Designing a nanobody against a YbaB/EbfC family protein

The target was a YbaB/EbfC family nucleoid-associated protein from a Saprospiraceae bacterium.

Target sequence: MIDQLFGNLEEQQKQMKENLRKIPVTVQSADGAISIEMNAAREIRNVSISESALEENGVEYVEDILVTLLNEAMDKVQIEESNAMQTQMQQLLPGGLGGLSSLFK

Starting nanobody, numbered sequentially along its chain: EVQLVESGGGLVQAGGSLRLSCVASGINYLIFFMAWYRQPPGNERDWVATILNDETEYADSVKGRFTVSRDNAKNTLYLQMNSLEPEDTATYYCWDIFNRIWGQGTLVTVSS

Structure prediction before any mutation:
Amino acid sequence: MIDQLFGNLEEQQKQMKENLRKIPVTVQSADGAISIEMNAAREIRNVSISESALEENGVEYVEDILVTLLNEAMDKVQIEESNAMQTQMQQLLPGGLGGLSSLFK
Amino acid sequence: EVQLVESGGGLVQAGGSLRLSCVASGINYLIFFMAWYRQPPGNERDWVATILNDETEYADSVKGRFTVSRDNAKNTLYLQMNSLEPEDTATYYCWDIFNRIWGQGTLVTVSS
């Protein structure tokens, strides 16, 4: 049975989230004046906006940059999620599916 | 909030072909470890095929006739079914094995 092979799937999902929390995702504007720090589990840790960025460019500029940075961060998170899933599945199934086909029947 | 939706089922003559789709919906959903099952009318759910990343396995009854593929850009799992037989009549389900999410099924009827 698939459940017996993987044991507690809820624990495997929890372990995946814990591993993703250890992976930092940082994005910043070209000059570093605006930055977002988070992890691959989608937990935002810090948003930094320099005073000069706001004063010299105004709110609309800062908002536009934040939208760009947030989308970039989500793209990076998706890549890390895929990598973590592949790694975890390789650890759970080092021989791949070849030795497991009888368990699906 | 994550949902699997099958489509592409219908009525087809024996010897015909159908391509089923299973679309994952939800923010940042990835399909990786998936299976196709089918439930013939009045019977238990039977395993059809499994895919883990690029590796596939098939039930003996469908080997050579059915092919599983995945398009990660579209979050879609496919089942290409060729040389259909009346015994392939069933409701077909996709299953995300790791997340334990079932689709709602799509009915395939193969007439002789």
């Amino acid at each position: 049975m698939i459940d017996q092979l993987f044991g507690n799937l809820e624990e495997q999902q929890k372990q995946m989230k814990e591993n993703l929390r250890k992976i930092p995702v940082t994005v910043q504007s070209a000059d570093g004046a605006i930055s977002i720090e988070m992890n691959a589990a989608r937990e935002i840790r810090n948003v930094s906006i320099s005073e000069s960025a706001l004063e010299e460019n105004g709110v609309e500029y800062v908002e536009d940059i934040l939208v760009t940075l947030l989308n970039e961060a989500m793209d990076k998170v998706q890549i890390e999620e895929s990598n973590a899933m592949q790694t975890q599945m390789q650890q759970l199934l080092p021989g791949g599916l070849g030795g497991l086909s009888s368990l699906f029947k | 909030e994550v949902q699997l939706v099958e489509s592409g089922g219908g009525l087809v003559q024996a010897g015909g072909s159908l391509r089923l789709s299973c679309v994952a919906s939800g923010i940042n959903y990835l399909i990786f470890f998936m299976a196709w099952y089918r439930q013939p009318p009045g019977n238990e759910r039977d395993w059809v095929a499994t895919i883990l990343n690029d590796e596939t396995e098939y039930a003996d009854s469908v080997k050579g006739r059915f092919t599983v593929s995945r398009d990660n850009a579209k979050n879609t799992l496919y089942l290409q079914m060729n040389s259909l037989e009346p015994e392939d009549t069933a409701t077909y389900y996709c299953w995300d094995i790791f997340n334990r999410i079932w689709g709602q099924g799509t009915l395939v009827t193969v007439s002789s």

All structures and binding effects here were predicted by a model, and experiments might show otherwise.

The first step made the swaps Leu52Asp/Thr56Trp in the binder's CDR2. The starting design could not be placed reliably on the target, so neither old residue had known partners. When the pair was introduced, predicted binding declined. The variant had no dependable placement either, leaving no contacts to explain the result, and the starting design remained the current lead.

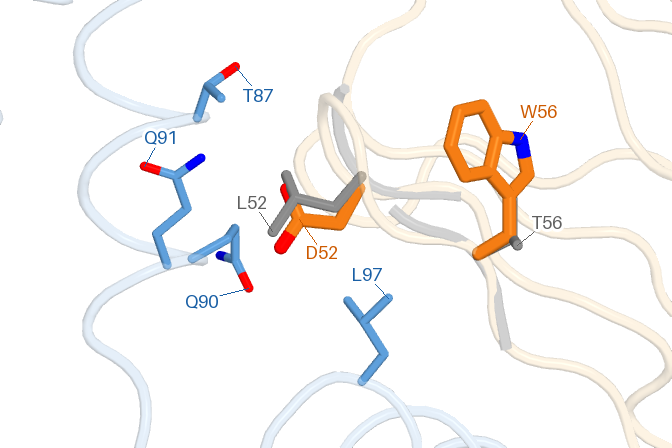
Leu52Asp/Thr56Trp, with the old binder overlaid on the new pose, showing old side chains in gray, new ones in orange and target Thr87, Gln90, Gln91 and Leu97 in blue. In every panel, a dashed line is a polar contact in that particular model; a bond that most other predictions lack is treated as absent in the text.

Step two combined Phe33Pro in CDR1 with Phe98Asn in CDR3, removing two aromatic rings whose partners were unknown. The thing to know about this pair is that it weakened the modelled interaction. The binding geometry stayed uncertain, and the swaps were dropped.

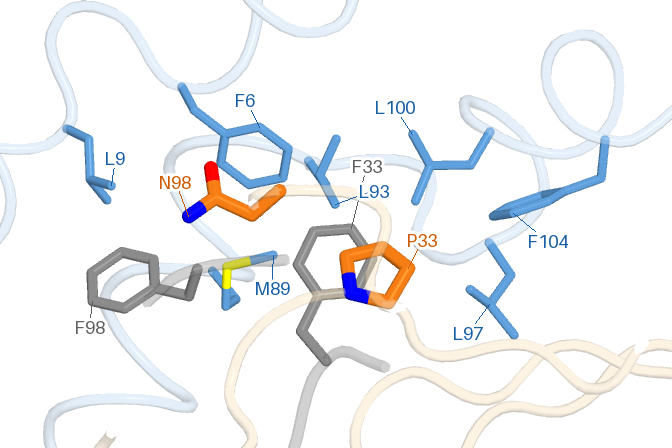
Phe33Pro/Phe98Asn, with target Phe6, Leu9, Met89 and Phe104.

Step three tried Ile51Asn/Glu55Leu at two CDR2 positions that likewise had no assignable contacts. Applied to the current lead, it disfavored predicted binding. No trustworthy complex emerged to suggest why, and the lead was unchanged.

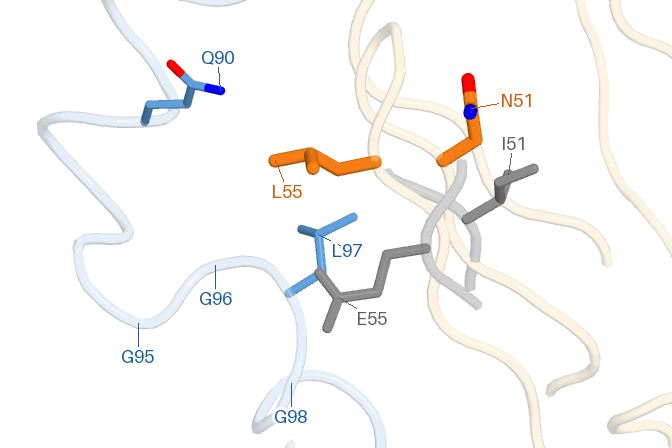
Ile51Asn/Glu55Leu, with target Gln90, Gly96, Leu97 and Gly98.

Step four made Leu30Gly/Phe32Tyr in CDR1, where the old contacts were again undefined. Grafting it onto the current lead greatly improved its computed grip, and the binder now took a definite position. The Gly30 backbone hydrogen-bonded to target Glu81. Tyr32 lay against target Gln78, Glu81, Ser82 and Met85, with hydrogen bonds to Glu81 and the Gln78 backbone. Glycine may have let the loop approach this helix closely, while tyrosine offered a hydroxyl suited to its polar face. Neither swap could be credited alone, and both were carried forward.

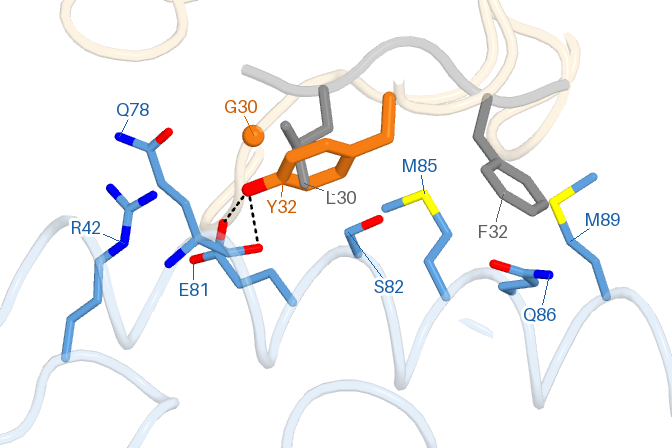
Leu30Gly/Phe32Tyr, with target Gln78, Glu81, Ser82 and Met85.

Step five was Asn28Trp/Asn53Leu/Arg100Phe, one swap in each CDR. Asn28 had grazed target Arg42 and Glu81, and Asn53 had hydrogen-bonded to target Ser82 and Gln86. Arg100 had rested on target Ile2, Phe6 and Leu9, with a salt bridge to Asp3 and a hydrogen bond to the Gly7 backbone. Following these swaps, the complex showed impaired predicted binding. Trp28 reached target Met16, Lys17 and Leu20, Leu53 met Gln86, and Phe100 met Ile2, Asp3 and Phe6, while binder Tyr32 lost hold of target Gln78. The added nonpolar contact apparently did not repay what was lost, and the swaps were discarded.

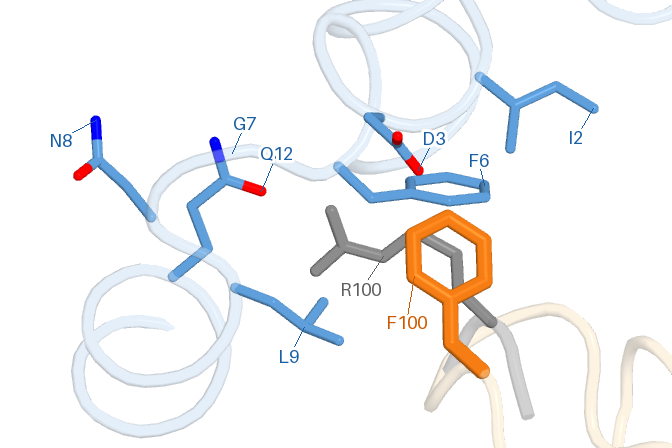
Arg100Phe, with target Ile2, Asp3, Phe6, Gly7 and Leu9.

Step six was Tyr32Asn/Phe98Tyr. Tyr32 had held the target helix around Glu81. Phe98 had nestled among target Gln12, Met16, Met85, Gln88 and Met89, its backbone hydrogen-bonded to Gln12. If these swaps were made, the model indicated, binding would probably be compromised. Tyr98 kept those neighbors and added a hydrogen bond to Gln88, but Asn32 only brushed target Ser82. The binder shifted, and its Gly30 lost the bond to target Glu81. Losing the ring at 32 seemed the likelier cause, though this was not isolated. Neither swap was kept.

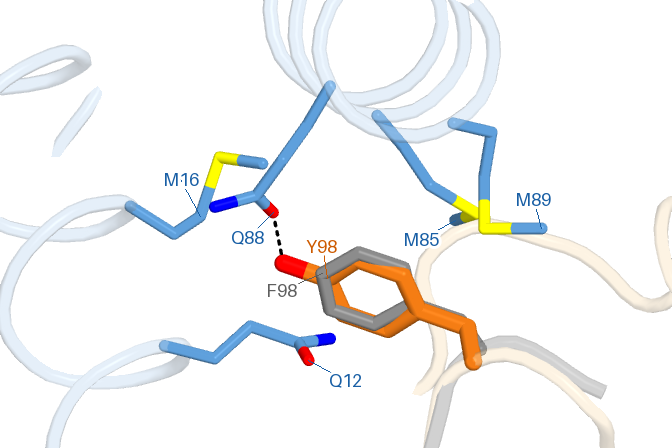
Phe98Tyr, with target Gln12, Met16, Met85, Gln88 and Met89.

Step seven made Ile97Val/Phe98Gly in CDR3. Ile97 had leaned on target Phe104, and Phe98 had sat among the target's methionines. When the pair was introduced, predicted binding declined sharply, and the binder could no longer be placed reliably. Removing so much hydrophobic bulk plausibly left that surface uncovered. The current lead stood.

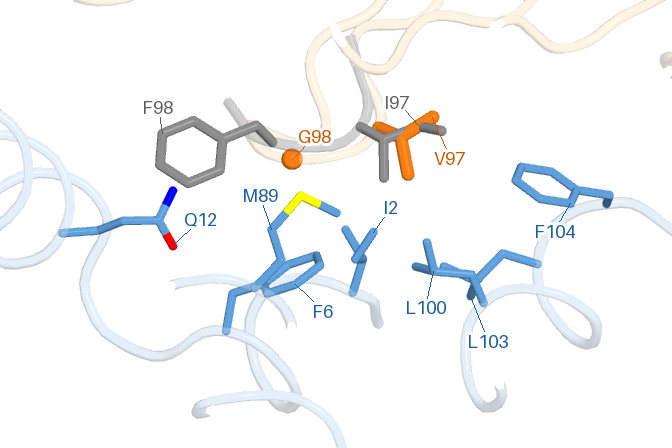
Ile97Val/Phe98Gly overlaid on the earlier design's pose, with target Phe6, Gln12, Met89 and Phe104.

Step eight was Tyr32Asn/Trp95Tyr/Arg100His. Tyr32 had bonded to target Gln78 and Glu81, Trp95 in CDR3 had touched target Ile2 and Phe104, and Arg100 had engaged the target's N-terminal stretch. The thing to know about this trio is that it greatly weakened the modelled interaction, so it was not kept. No settled complex remained, perhaps because three large contacting side chains had shrunk at once.

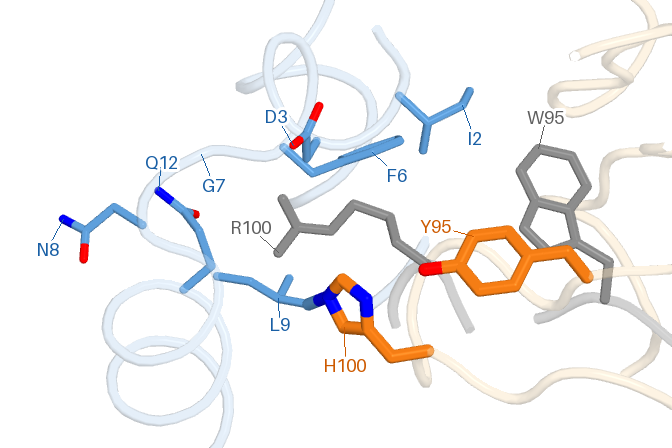
Trp95Tyr/Arg100His, with target Ile2, Asp3, Phe6 and Leu9.

Step nine paired Phe98Val/Arg100Phe, changing the ring beside target Met85 and Met89 and the arginine beside target Asp3. Applied to the current lead, it strongly disfavored predicted binding and was set aside. The new contacts could not be determined, but valine was probably too short to replace the ring.

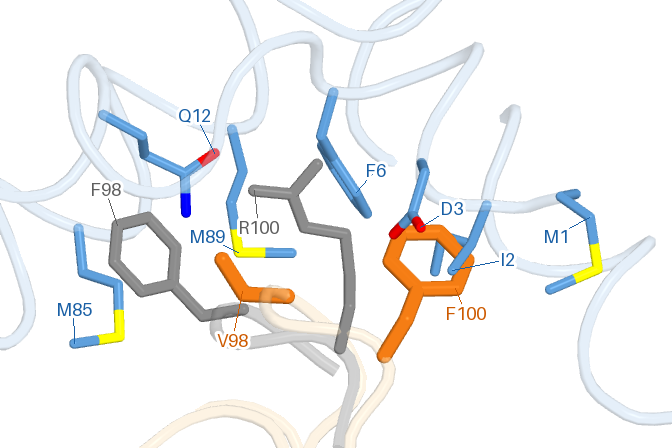
Phe98Val/Arg100Phe overlaid on the earlier design's pose, with target Asp3, Phe6, Met85 and Met89.

Step ten made Gly30Asn/Tyr32Ala, at two residues that had both hydrogen-bonded to target Glu81. Grafting it onto the current lead greatly loosened its computed grip and left the placement uncertain. Alanine could supply neither tyrosine's ring nor its hydroxyl, and a side chain at 30 may have crowded the helix. Both swaps were dropped.

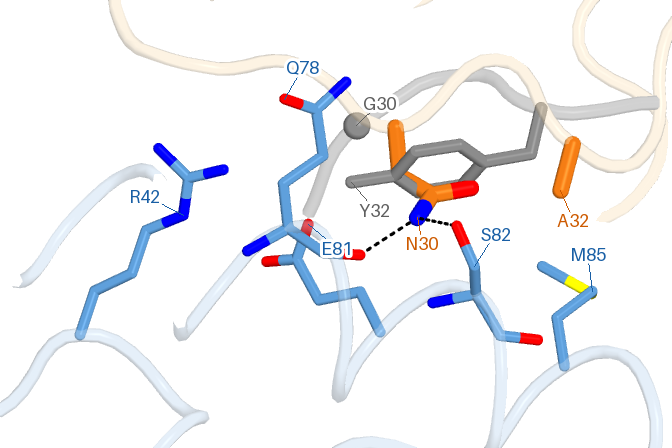
Gly30Asn/Tyr32Ala, with target Arg42, Gln78, Glu81, Ser82 and Met85.

Step eleven was Gly30Asn/Phe98Ser. Gly30 had bonded to target Glu81, and Phe98 had covered target Met16, Met85 and Met89. Following the swaps, the complex showed severely impaired predicted binding, with no reliable geometry. A small polar serine would be a poor match for methionines, although losing the glycine may also have mattered. The current lead was retained.

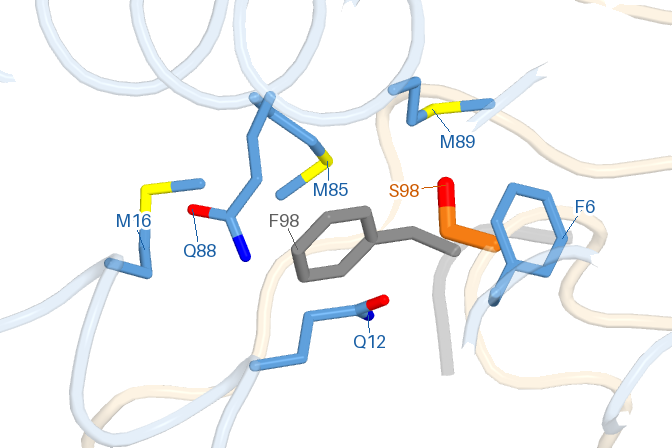
Phe98Ser overlaid on the earlier design's pose, with target Gln12, Met16, Met85 and Met89.

Step twelve was Gly30Ile/Arg100Met, replacing the glycine next to target Glu81 and the arginine lying on target Ile2, Phe6 and Leu9. If it were made, binding would be expected to suffer badly, and it was not adopted. No contacts could be assigned. Leucine, asparagine and isoleucine at 30 had now all accompanied an undefined complex, suggesting a need for glycine's small size or backbone freedom.

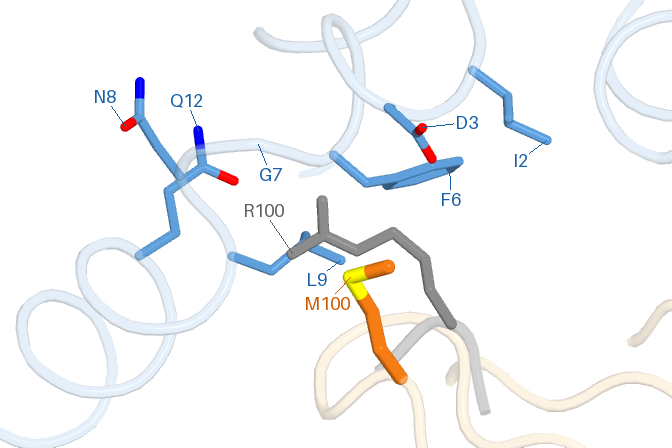
Arg100Met, with target Ile2, Asp3, Phe6 and Leu9.

Step thirteen made Phe33Trp/Asn53Lys. Phe33 had pressed against target Met85, Gln86 and Met89, and Asn53 had bonded to Ser82 and Gln86 on the same helix. When the pair was introduced, predicted binding fell steeply, and the binder lost its defined position. Two larger side chains may not have fitted against that helix. Neither was kept.

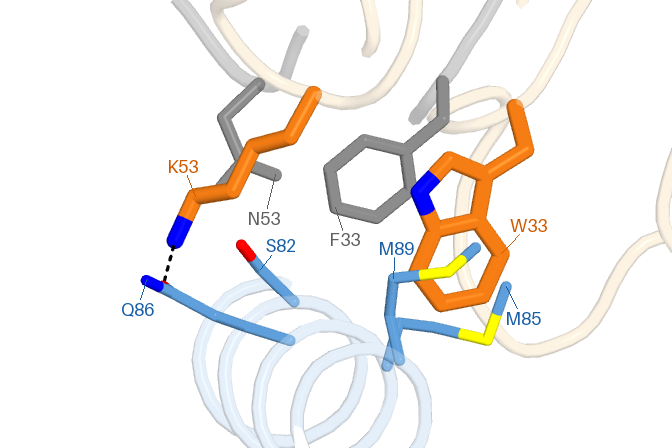
Phe33Trp/Asn53Lys, with target Ser82, Met85, Gln86 and Met89.

Step fourteen was Asn28Asp/Tyr29Phe/Asn99Arg. Asn28 had skimmed target Arg42 and Glu81, Tyr29 had rested on target Glu81 and Met85, and Asn99 in CDR3 had hydrogen-bonded to target Gln13. The thing to know about this trio is that it strengthened the modelled interaction. Asp28 formed a salt bridge with target Lys17, and Phe29 settled against target Met16, Leu20 and Glu81, whereas Arg99 made only glancing contact with target Leu9 and Gln13. Binder Phe33 traded target Met85 and Gln86 for Phe6, Leu93 and Phe104. The charge pair and a less polar ring on a greasy patch were plausible contributors. All three swaps entered the current lead.

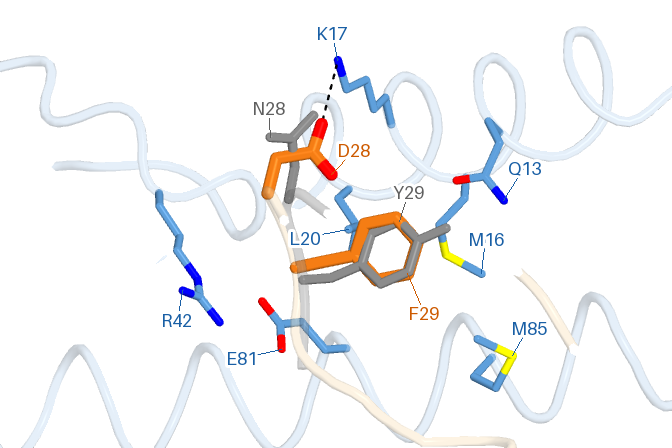
Asn28Asp/Tyr29Phe, with target Met16, Lys17, Leu20, Arg42 and Glu81.

Step fifteen made Arg99Lys/Arg100Asn. Arg99 had scarcely engaged the target, and Arg100 by now held only target Leu9 and the Gly7 backbone, without its earlier salt bridge. Applied to the current lead, the pair strongly favored predicted binding. Lys99 just grazed target Gln13, and Asn100 lay against target Ile2 and Leu9. Elsewhere, the Asp28 backbone gained a hydrogen bond to target Arg42, Phe29 reached target Met85, and Phe33 exchanged target Leu93 for Leu5. The local contacts did not explain so large a gain, though smaller side chains may have let the whole binder seat better. Both swaps were carried forward.

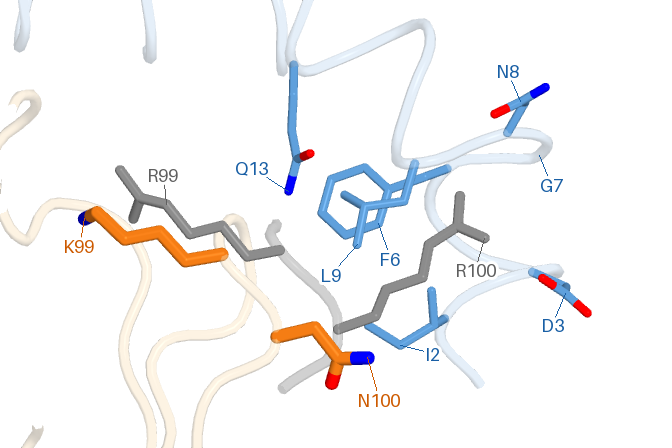
Arg99Lys/Arg100Asn, with target Ile2, Gly7, Leu9 and Gln13.

Step sixteen was Phe29His/Phe98Tyr. Phe29 had covered target Met16, Leu20, Glu81 and Met85, while Phe98 had contacted target Phe6, Gln12, Gln13, Met16, Met85 and Met89. Following the swaps, the complex showed greatly impaired predicted binding. His29 retained only Glu81 and Met85. Tyr98 hydrogen-bonded to target Gln88 but lost Phe6, Gln12 and Gln13. More polar rings seemed ill suited to these largely hydrophobic sites, and the current lead stayed as it was.

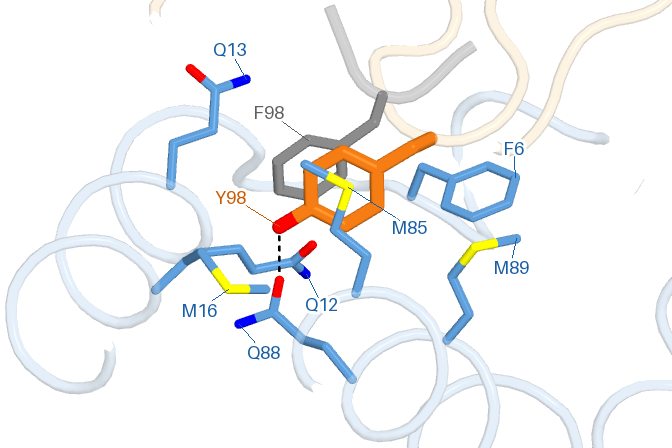
Phe98Tyr, with target Phe6, Gln12, Gln13, Met16, Met85, Gln88 and Met89.

Step seventeen made Phe29Lys/Asn53Val. Phe29 had occupied the patch around target Met16 and Leu20, and Asn53 had hydrogen-bonded to target Ser82 and Gln86. Grafting the pair onto the current lead greatly loosened its computed grip. Lys29 found no lasting partner, and Val53 touched target Met85 and Gln86 without hydrogen bonding. Binder Asp28 gained a salt bridge to target Arg42 but came near the like-charged Glu81, which lost its bond to binder Gly30. Charge on a nonpolar patch and a nonpolar group at a polar site were likely mismatches, and both swaps were dropped.

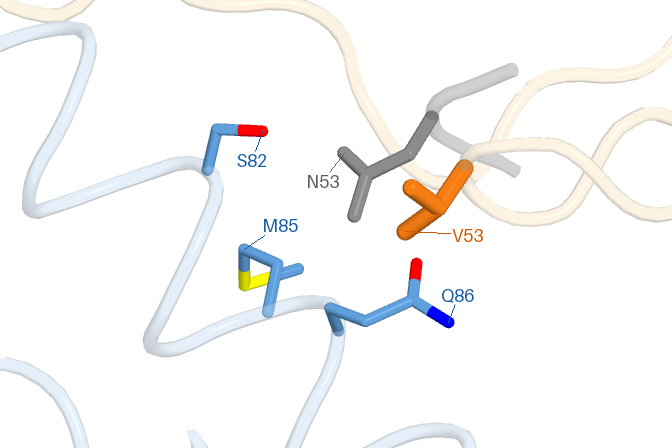
Asn53Val, with target Ser82, Met85 and Gln86.

The best design overall came from step fifteen. It carried Asn28Asp/Tyr29Phe/Leu30Gly/Phe32Tyr/Asn99Lys/Arg100Asn and was predicted to bind far better than the start, through a confidently modelled interface.

Final sequence: EVQLVESGGGLVQAGGSLRLSCVASGIDFGIYFMAWYRQPPGNERDWVATILNDETEYADSVKGRFTVSRDNAKNTLYLQMNSLEPEDTATYYCWDIFKNIWGQGTLVTVSS

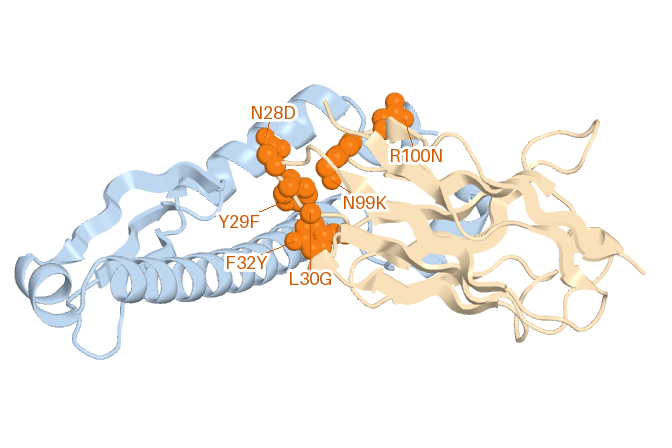
The whole final complex, with the target pale blue, the binder pale orange and side chains that differ from the start as orange spheres.

The predictions favored a binder that covered this target's hydrophobic surfaces with aromatic rings and met the neighboring polar residues with hydrogen bonds. Since swaps always came in groups, each positional preference was an inference. In CDR1, they favored an acidic residue at 28 facing target Lys17, phenylalanine at 29 on target Met16 and Leu20, glycine at 30, and tyrosine at 32 along the target helix from Gln78 to Met85. Binder Phe33 and Phe98 shared target Phe6, Met85 and Met89, while Asn53 supplied a compact polar partner for target Ser82 and Gln86. Binder Trp47, Thr50, Leu52 and Ile97 extended the interface toward target Leu97 and Phe104, and Trp95 covered the target's N terminus. At 99 and 100, lysine and asparagine were preferred to two arginines.

The predictions disfavored designs that added a side chain at 30, removed the ring at 32, put smaller or more polar residues in place of phenylalanine at 29 or 98, or replaced Phe33 or Asn53. A new hydrogen bond or salt bridge was not enough to improve expected binding when established contacts were lost along with it.